# Redesigning a minibinder against a polyketide cyclase

The target is a polyketide cyclase from Chloroflexota.

Target sequence: MADYQFVTIWRVEAAIEDVWDAIYDSLKWPQWWQSVAKVTEIEAGDENGLGSVRRYEWTTRLPYTLAFDMRVTRIERPNILEGEAFGELTGTGLWEFTADDGHTMVKYTWRVRTTKTWMNILAPIARPVFAWNHNAVMQDGAVGLAKILDADVEVIEA

Starting minibinder: SEELKELIKEMAVKHKRFSSLMEQLEELEKNGVESEEDKERYEALLEKMEALKKKMNVLAKKLAKAEEEDEEEEEEEENQ

In silico complex, binder last:
């Protein structure tokens, strides 16, 4: 099985509640996150959004499309947002937010594996391309977030 | 299957070529794209990568179909 783990840290010069609200409201991501083409709600969750399922369509640098959905599995505003990926990717995405004296530190951990056999066989060759793509997506997110919050955003780890 | 194996080899070749183009693109982005010659090189790389991406998308669909057909054949053999 080909496993991928990517950790990205953003340092955002904005209040934690504003940062949380921007990330949490993923239906609006296409308005500010360049690499996000479309977000569709497939299944509504409870009144707080727990258990909701959303389909993400990305305009990525990958040479082929991977279809997957995300189910929200954990919400602890304003600090934790976690989801499970399923479809052609399976795994977890974990957002962690910490307030730090006028800044918000955002850590995103993307831990997934591909489910197609041919992708698993090709993983050693494909891994640099997947890493490049993920870093580009997260850089686009930082740029977009900076614009909508009118705040500086620094990508610390790629 | 032999079809699946050949398609995987073809995709491996295309993936290696894509990675080479990716590295060239990253090198240009690091140095800045300022001269008219650099802009032409950058656009040429993007064009090559887009063309390769289209070919790889077609191949990915063939791979998905071939993998599905192999699964069906294995099920039939086990049931006999």
């Amino acid at each position: 099985m080909a496993d991928y783990q990517f950790v990205t840290i953003w340092r955002v010069e904005a209040a934690i509640e504003d940062v949380w609200d921007a990330i949490y409201d993923s239906l609006k991501w296409p308005q500010w996150w360049q690499s996000v083409a479309k977000v569709t709600e497939i299944e509504a969750g409870d009144e707080n959004g727990l258990g909701s399922v959303r389909r993400y369509e990305w305009t990525t640098r990958l040479p082929y499309t991977l279809a997957f959905d995300m189910r929200v599995t954990r919400i602890e505003r304003p600090n934790i947002l976690e989801g499970e990926a399923f479809g052609e990717l399976t795994g977890t995405g974990l957002w962690e937010f910490t307030a730090d004296d006028g800044h918000t530190m955002v850590k995103y951990t993307w831990r997934v594996r591909t489910t197609k056999t041919w992708m698993n066989i090709l993983a050693p060759i494909a891994r640099p391309v997947f890493a490049w793509n993920h870093n580009a997506v997260m850089q686009d997110g930082a740029v977009g977030l900076a614009k909508i919050l009118d705040a500086d955003v620094e990508v610390i780890e790629a | 299957s032999e079809e699946l194996k050949e398609l995987i080899k073809e995709m491996a070749v295309k993936h290696k070529r894509f990675s080479s183009l990716m590295e060239q693109l990253e090198e240009l982005e690091k140095n800045g794209v300022e001269s008219e010659e650099d802009k032409e090189r950058y656009e040429a790389l993007l064009e090559k990568m887009e063309a390769l991406k289209k070919k790889m998308n077609v191949l990915a669909k063939k791979l998905a179909k071939a993998e599905e057909e192999d699964e069906e054949e294995e099920e039939e053999e086990e049931n006999q």

All structures and changes in binding described here come from computation, not measurement.

## F18Y+S19V

With F18Y+S19V, the variant comes out ahead of the starting design in the prediction. Binder Phe18, on the first helix, lies against the target's Pro63, Val129 and Trp132. Tyr18 gives up Trp132, but it adds a hydrogen bond to the backbone of target Arg61, a plausible source of the gain. Binder Val19 only grazes target Ile125 and Val129, much as serine does. Both replacements enter the baseline, the best design so far.

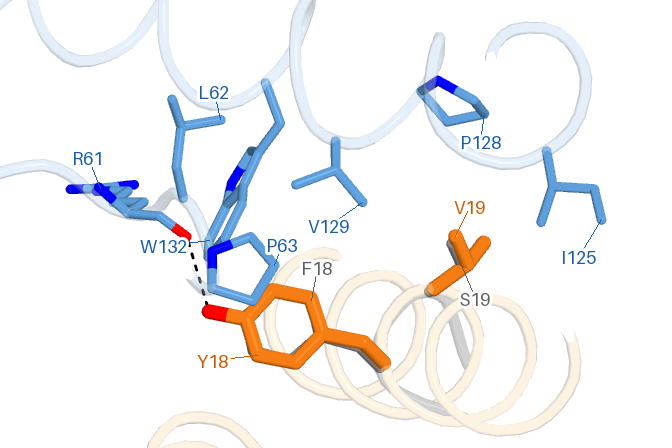
F18Y+S19V near target Arg61, Pro63 and Val129, with old side chains in gray, new ones in orange and target residues in blue. Throughout, dashed lines are the polar contacts of just the one model drawn; a bond that most other predictions lack is treated as absent in the text.

## M56L+E67M

M56L+E67M falls far behind in the prediction. In the baseline's second helix, Met56 rests against target Pro63, and Glu67 hydrogen-bonds to the backbone of target Thr117 and Trp118. Methionine cannot reproduce that carboxylate's bonding, and leucine has a shorter reach than methionine. Either could matter, but the variant has no reliable modelled placement, so there are no new contacts to inspect.

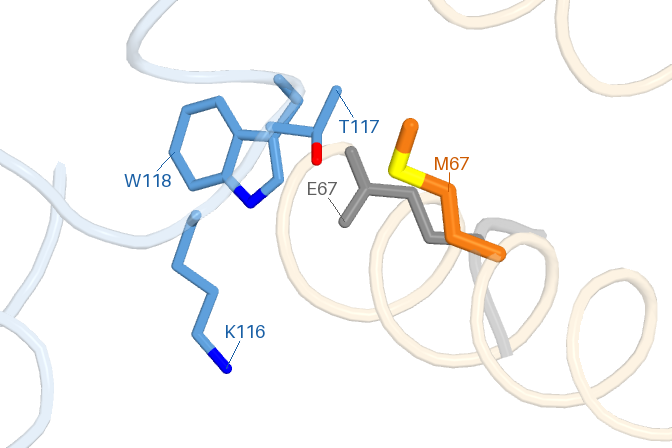
E67M beside target Lys116, Thr117 and Trp118.

## I8M+Y18F

The prediction puts I8M+Y18F behind the baseline. Binder Met8 meets the same target residues as Ile8: Trp118, Ile121 and Leu122. Binder Phe18 recovers target Trp132 but loses the hydrogen bond to Arg61, and new bonds from the binder's second helix do not make up the deficit. The missing hydroxyl is the natural suspect, although a more flexible side chain at position 8 may also cost something.

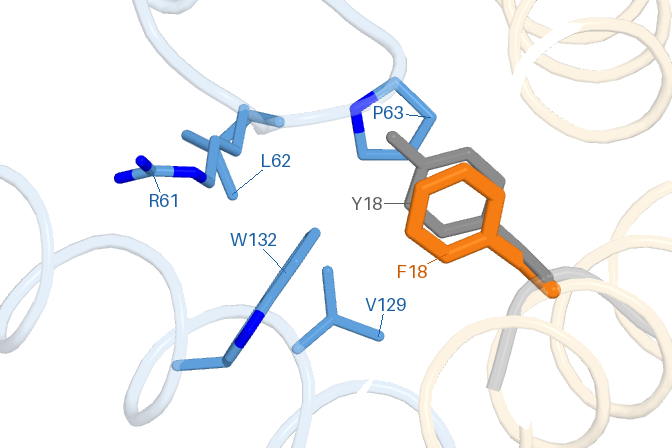
Y18F among target Arg61, Pro63, Val129 and Trp132.

## V19S

On its own, V19S comes out about level in the prediction. Either binder side chain merely brushes target Ile125 and Val129. This reversion tells us that the earlier gain probably belongs to Tyr18. It also restores a few peripheral contacts, such as binder Met11 with target Tyr64, without evident benefit. The baseline keeps Val19.

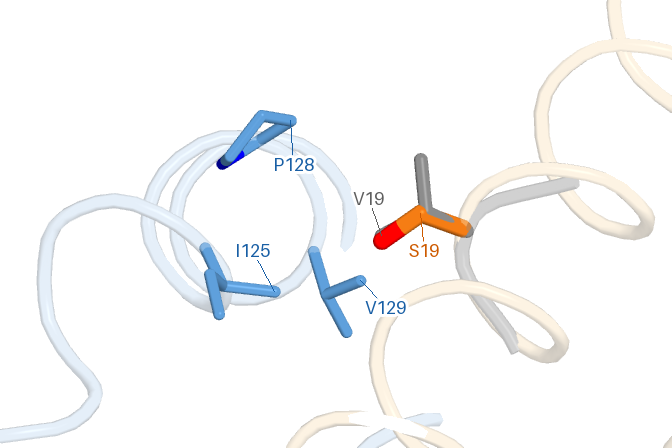
V19S next to target Ile125, Pro128 and Val129.

## I8V+M56Y

Pairing I8V with M56Y leaves the variant far behind in the prediction, with no trustworthy docking arrangement. Valine shortens the binder side chain that covers target Trp118, Ile121 and Leu122, while tyrosine brings a rigid ring to the spot facing target Pro63. Both variants that lose their modelled placement replace binder Met56, which is suggestive, but each carries a second replacement.

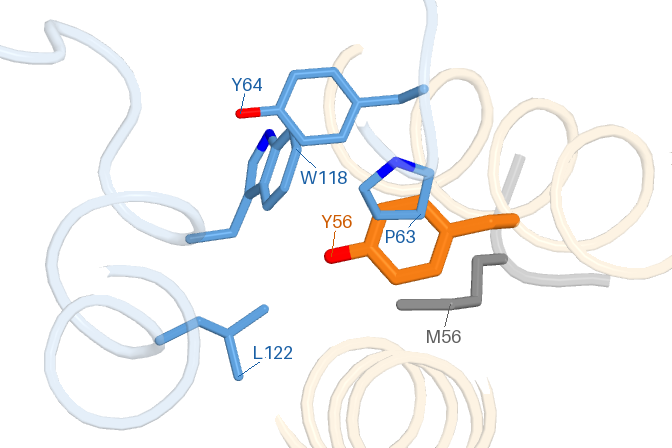
M56Y with target Pro63, Tyr64, Trp118 and Leu122.

## H15L+E26V

H15L+E26V moves ahead in the prediction. On the binder's first helix, His15 hydrogen-bonds to target Tyr64, and Glu26 to target Trp132. Both bonds disappear: Leu15 retains contact with target Ile125 and Ala126, and Val26 still leans on Trp132. These surfaces are largely nonpolar, so burying hydrocarbon there may be cheaper than stripping water from polar groups. Binder Glu67 also gains a contact with target Lys116 and a bond to Thr117. The credit cannot be divided, and both replacements join the baseline.

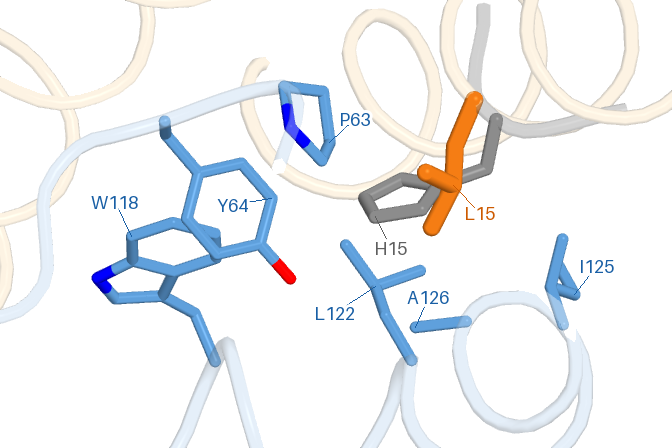
H15L amid target Tyr64, Leu122, Ile125 and Ala126.

## M22W+E67Q

The M22W+E67Q variant comes out behind in the prediction. Binder Trp22 touches the same target residues as methionine, Pro128, Val129 and Trp132, but binder Tyr18 loses target Val129 and binder Met49 loses Trp132, as though the large ring displaces its neighbors. Meanwhile, binder Gln67 hardly reaches target Thr117 and makes none of glutamate's hydrogen bonds. Either change could account for the setback.

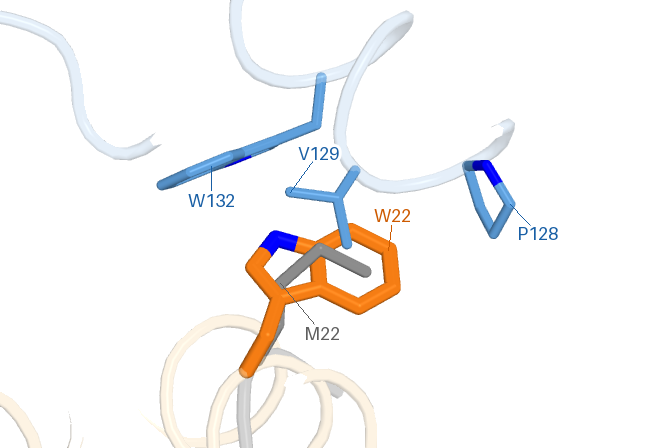
M22W facing target Pro128, Val129 and Trp132.

## L15M

L15M is roughly even with the baseline in the prediction. Binder Met15 keeps target Ile125 and Ala126 and extends to Pro63 and Tyr64. The wider reach brings no clear advantage, perhaps because ordering a flexible methionine offsets it. Leu15 stays.

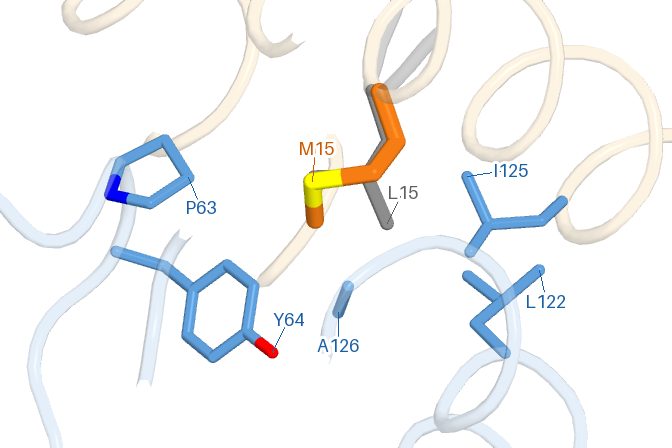
L15M between target Pro63, Tyr64, Ile125 and Ala126.

## Y18E+L63I

For Y18E+L63I, the prediction is far behind the baseline. Binder Glu18 still touches target Pro63 and Val129, but it loses the bond to Arg61 and puts a charge against nonpolar side chains, probably an expensive exchange. On the second helix, binder Ile63 contacts target Trp118 as leucine does, yet nearby binder Glu67 loses its bonds to target Thr117. Both ends of the interface are disturbed, so position 18 may not be the whole explanation.

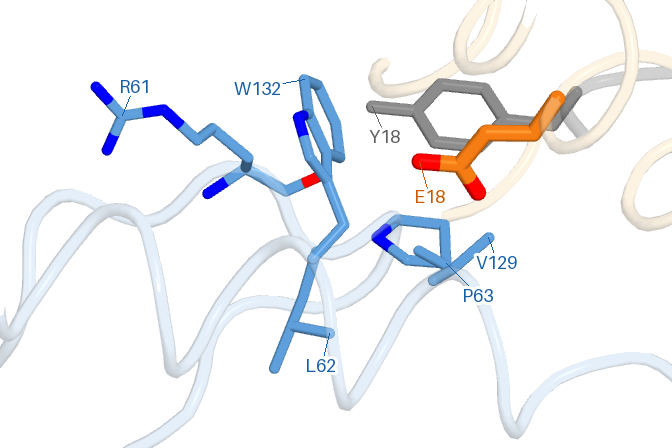
Y18E near target Arg61, Pro63 and Val129.

## M22F+E67Q

Combining M22F with E67Q lands behind in the prediction. Binder Phe22 keeps target Val129 and Trp132 and trades Pro128 for Arg61, while binder Leu25 and Met49 both come away from Trp132. Here binder Gln67 does bond to target Thr117, but glutamate's bonds to the target backbone are again absent. A carboxylate is well suited to accepting bonds from backbone NH groups at the start of a helix, which may be why it fits here. Still, E67Q again accompanies an aromatic residue at 22, so their effects remain entangled.

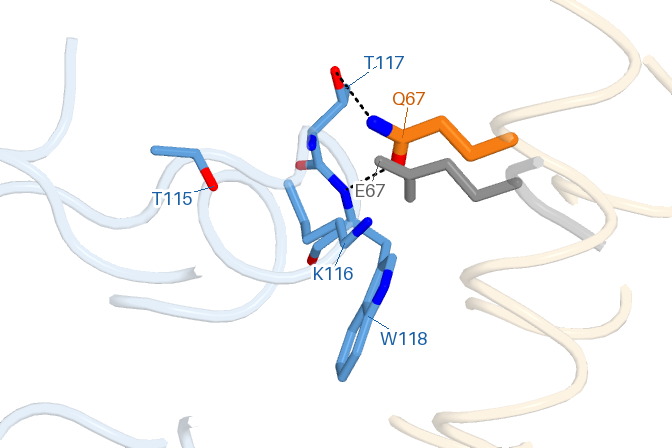
E67Q alongside target Lys116, Thr117 and Trp118.

## M11W

The single replacement M11W comes out behind in the prediction. Binder Met11, on the first helix, fits against target Tyr64, Trp118 and Leu122. Tryptophan keeps these and adds Pro63, but binder Glu67 loses its bond to the backbone of target Trp118. The bulky ring may shift the binder enough to spoil that bond, so touching more of the target need not help.

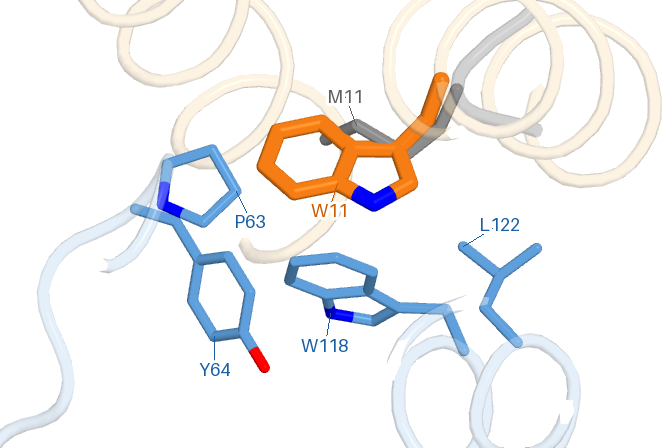
M11W among target Pro63, Tyr64, Trp118 and Leu122.

## Y18K+V19Y

Y18K+V19Y trails far behind in the prediction. Binder Lys18 lies along target Pro63 and Val129 without bonding to Arg61. Binder Tyr19 reaches target Pro128 and Val129, while binder Met22 loses Pro128 and binder Lys53 loses Pro63. Variants with either charge at position 18 have now fared poorly, consistent with a site that prefers a neutral ring, though crowding by Tyr19 may contribute.

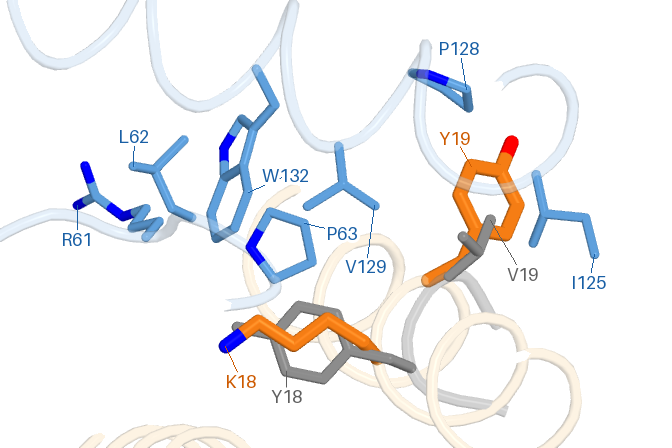
Y18K+V19Y with target Arg61, Pro63, Pro128 and Val129.

## A64N

With A64N alone, the variant comes out ahead in the prediction. Binder Ala64, on the second helix, scarcely reaches target Trp118, whereas asparagine is long enough to hydrogen-bond to it. Binder Leu15 also picks up target Pro63. The gain probably comes from adding a polar interaction at an underused position while leaving the existing ones intact. Asn64 is carried into the baseline.

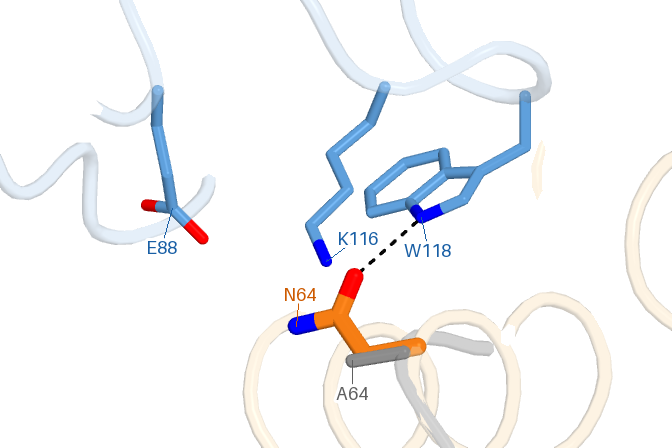
A64N near target Glu88, Lys116 and Trp118.

## N31K

N31K makes no appreciable difference in the prediction. Position 31 is at the end of the binder's first helix, and neither residue makes a lasting contact with the target, so the added charge has no evident partner. Asn31 remains.

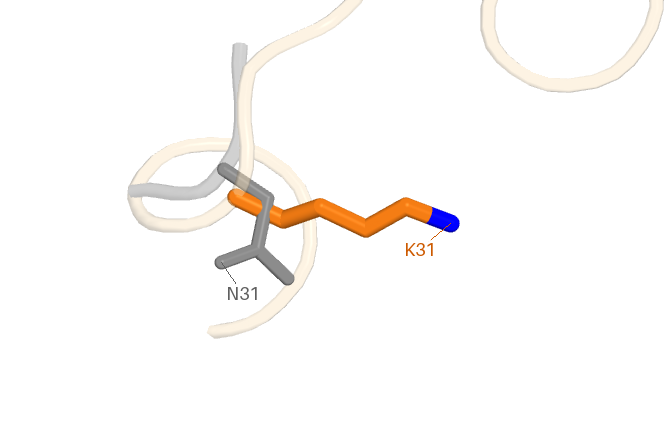
N31K, with no target residue close enough to be drawn.

## Y18I+A60M

The prediction places Y18I+A60M far behind. Binder Ile18 retains only target Val129, losing both Pro63 and the bond to Arg61, which suggests that hydrophobicity without tyrosine's reach is insufficient. On the second helix, binder Met60 adds target Tyr64 to alanine's contact with Trp118. However, binder Met11 loses Tyr64, and binder Leu15 slips from target Pro63 and Ile125 toward Leu122, so the larger residue at 60 may also unsettle the packing.

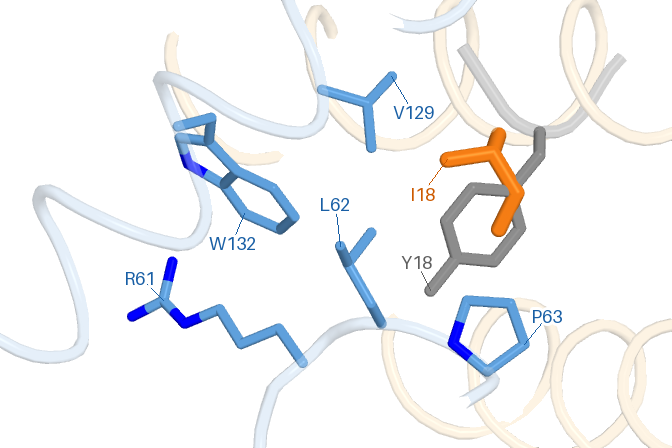
Y18I beside target Arg61, Pro63 and Val129.

## N57F+N64D

N57F+N64D ends up about level in the prediction. Binder Phe57, on the second helix, exchanges asparagine's hydrogen bond to the backbone of target Thr65 for contact with Pro63 and Tyr64. Binder Asp64 preserves the bond to target Trp118 and adds a salt bridge to Lys116. Elsewhere, binder Met11, Leu15 and Glu67 each give up an interaction. Gains and losses may cancel, and the baseline keeps both asparagines.

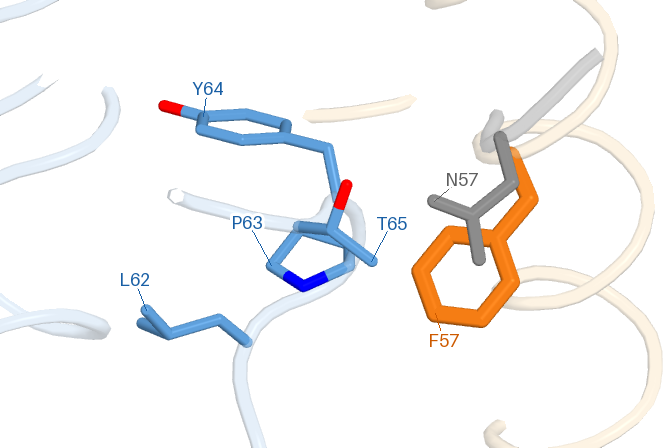
N57F next to target Pro63, Tyr64 and Thr65.

## L15I+L25M

Together, L15I+L25M come out neither ahead nor behind in the prediction. Binder Ile15 keeps target Ile125 and Ala126 and swaps Pro63 for Leu122. Further along the first helix, binder Met25 only skims target Trp132, which leucine contacts more fully. Position 15 appears to tolerate several nonpolar shapes, and the baseline is unchanged.

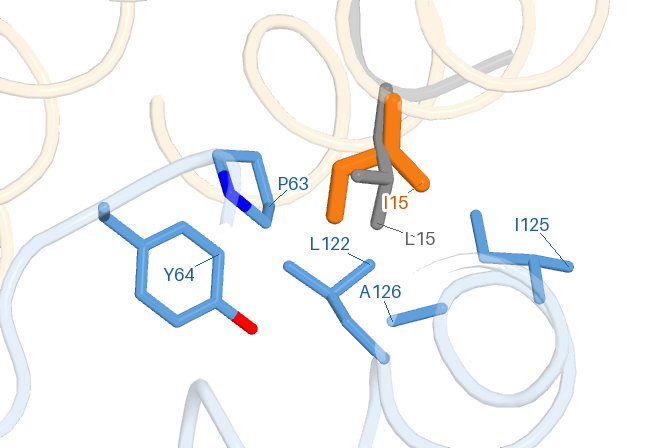
L15I among target Pro63, Leu122, Ile125 and Ala126.

## K16R+L46E

The K16R+L46E variant ties, more or less, with the baseline in the prediction. Binder Arg16 rests against target Ile125 as lysine does, presumably through its aliphatic stem. Position 46, on the binder's second helix, has no persistent target contact with either residue. Neither replacement is kept.

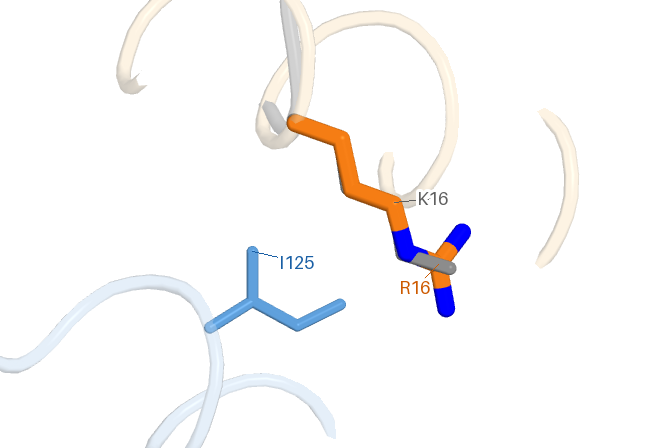
K16R beside target Ile125.

## The resulting design

The best design overall carries H15L+F18Y+S19V+E26V+A64N. It comes out far ahead of the starting design in the prediction, and its interface is modelled with confidence.

Final sequence: SEELKELIKEMAVKLKRYVSLMEQLVELEKNGVESEEDKERYEALLEKMEALKKKMNVLAKKLNKAEEEDEEEEEEEENQ

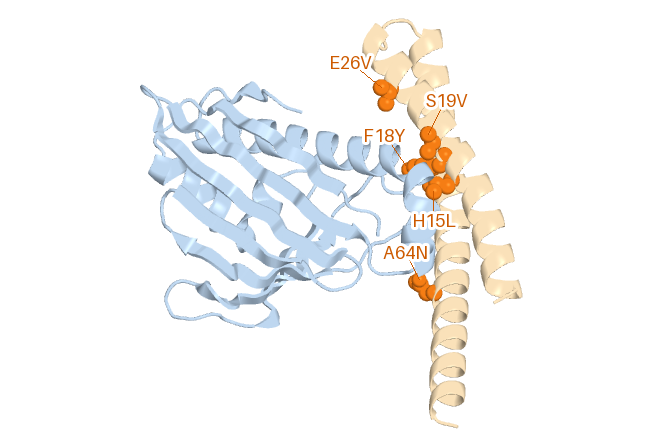
The whole final complex, with the target in pale blue, the binder in pale orange and side chains that differ from the start as orange spheres.

## What this target wants from a binder

The predictions favor moderately sized nonpolar side chains along the binder's first helix. Ile8 and Met11 cover the target surface around Trp118 and Leu122. Position 15 faces target Ile125 and Ala126 and accepts leucine, methionine or isoleucine. Binder Met22, Leu25 and Val26, with Met49 from the second helix, gather around target Trp132.

They also favor well-placed hydrogen bonds around that packing. Tyrosine is the preferred residue at binder position 18, combining a ring against target Pro63 and Val129 with a bond to the backbone of Arg61. Binder position 64 suits a short polar residue that bonds to target Trp118, and glutamate at 67 engages the backbone of target Thr117 and Trp118. In between, binder Lys53 and Asn57 bond to the backbone of the target loop at Thr60 and Thr65, while binder Met56 meets its Pro63.

The clearest thing to avoid is tryptophan at binder position 11. The predictions also argue against charged or shorter side chains at 18, aromatic rings at 22, and replacing Met56 or Glu67, although those warnings all rest on paired replacements. Serine or valine at 19, and the replacements tried at 16, 31 and 46, make little difference to predicted binding.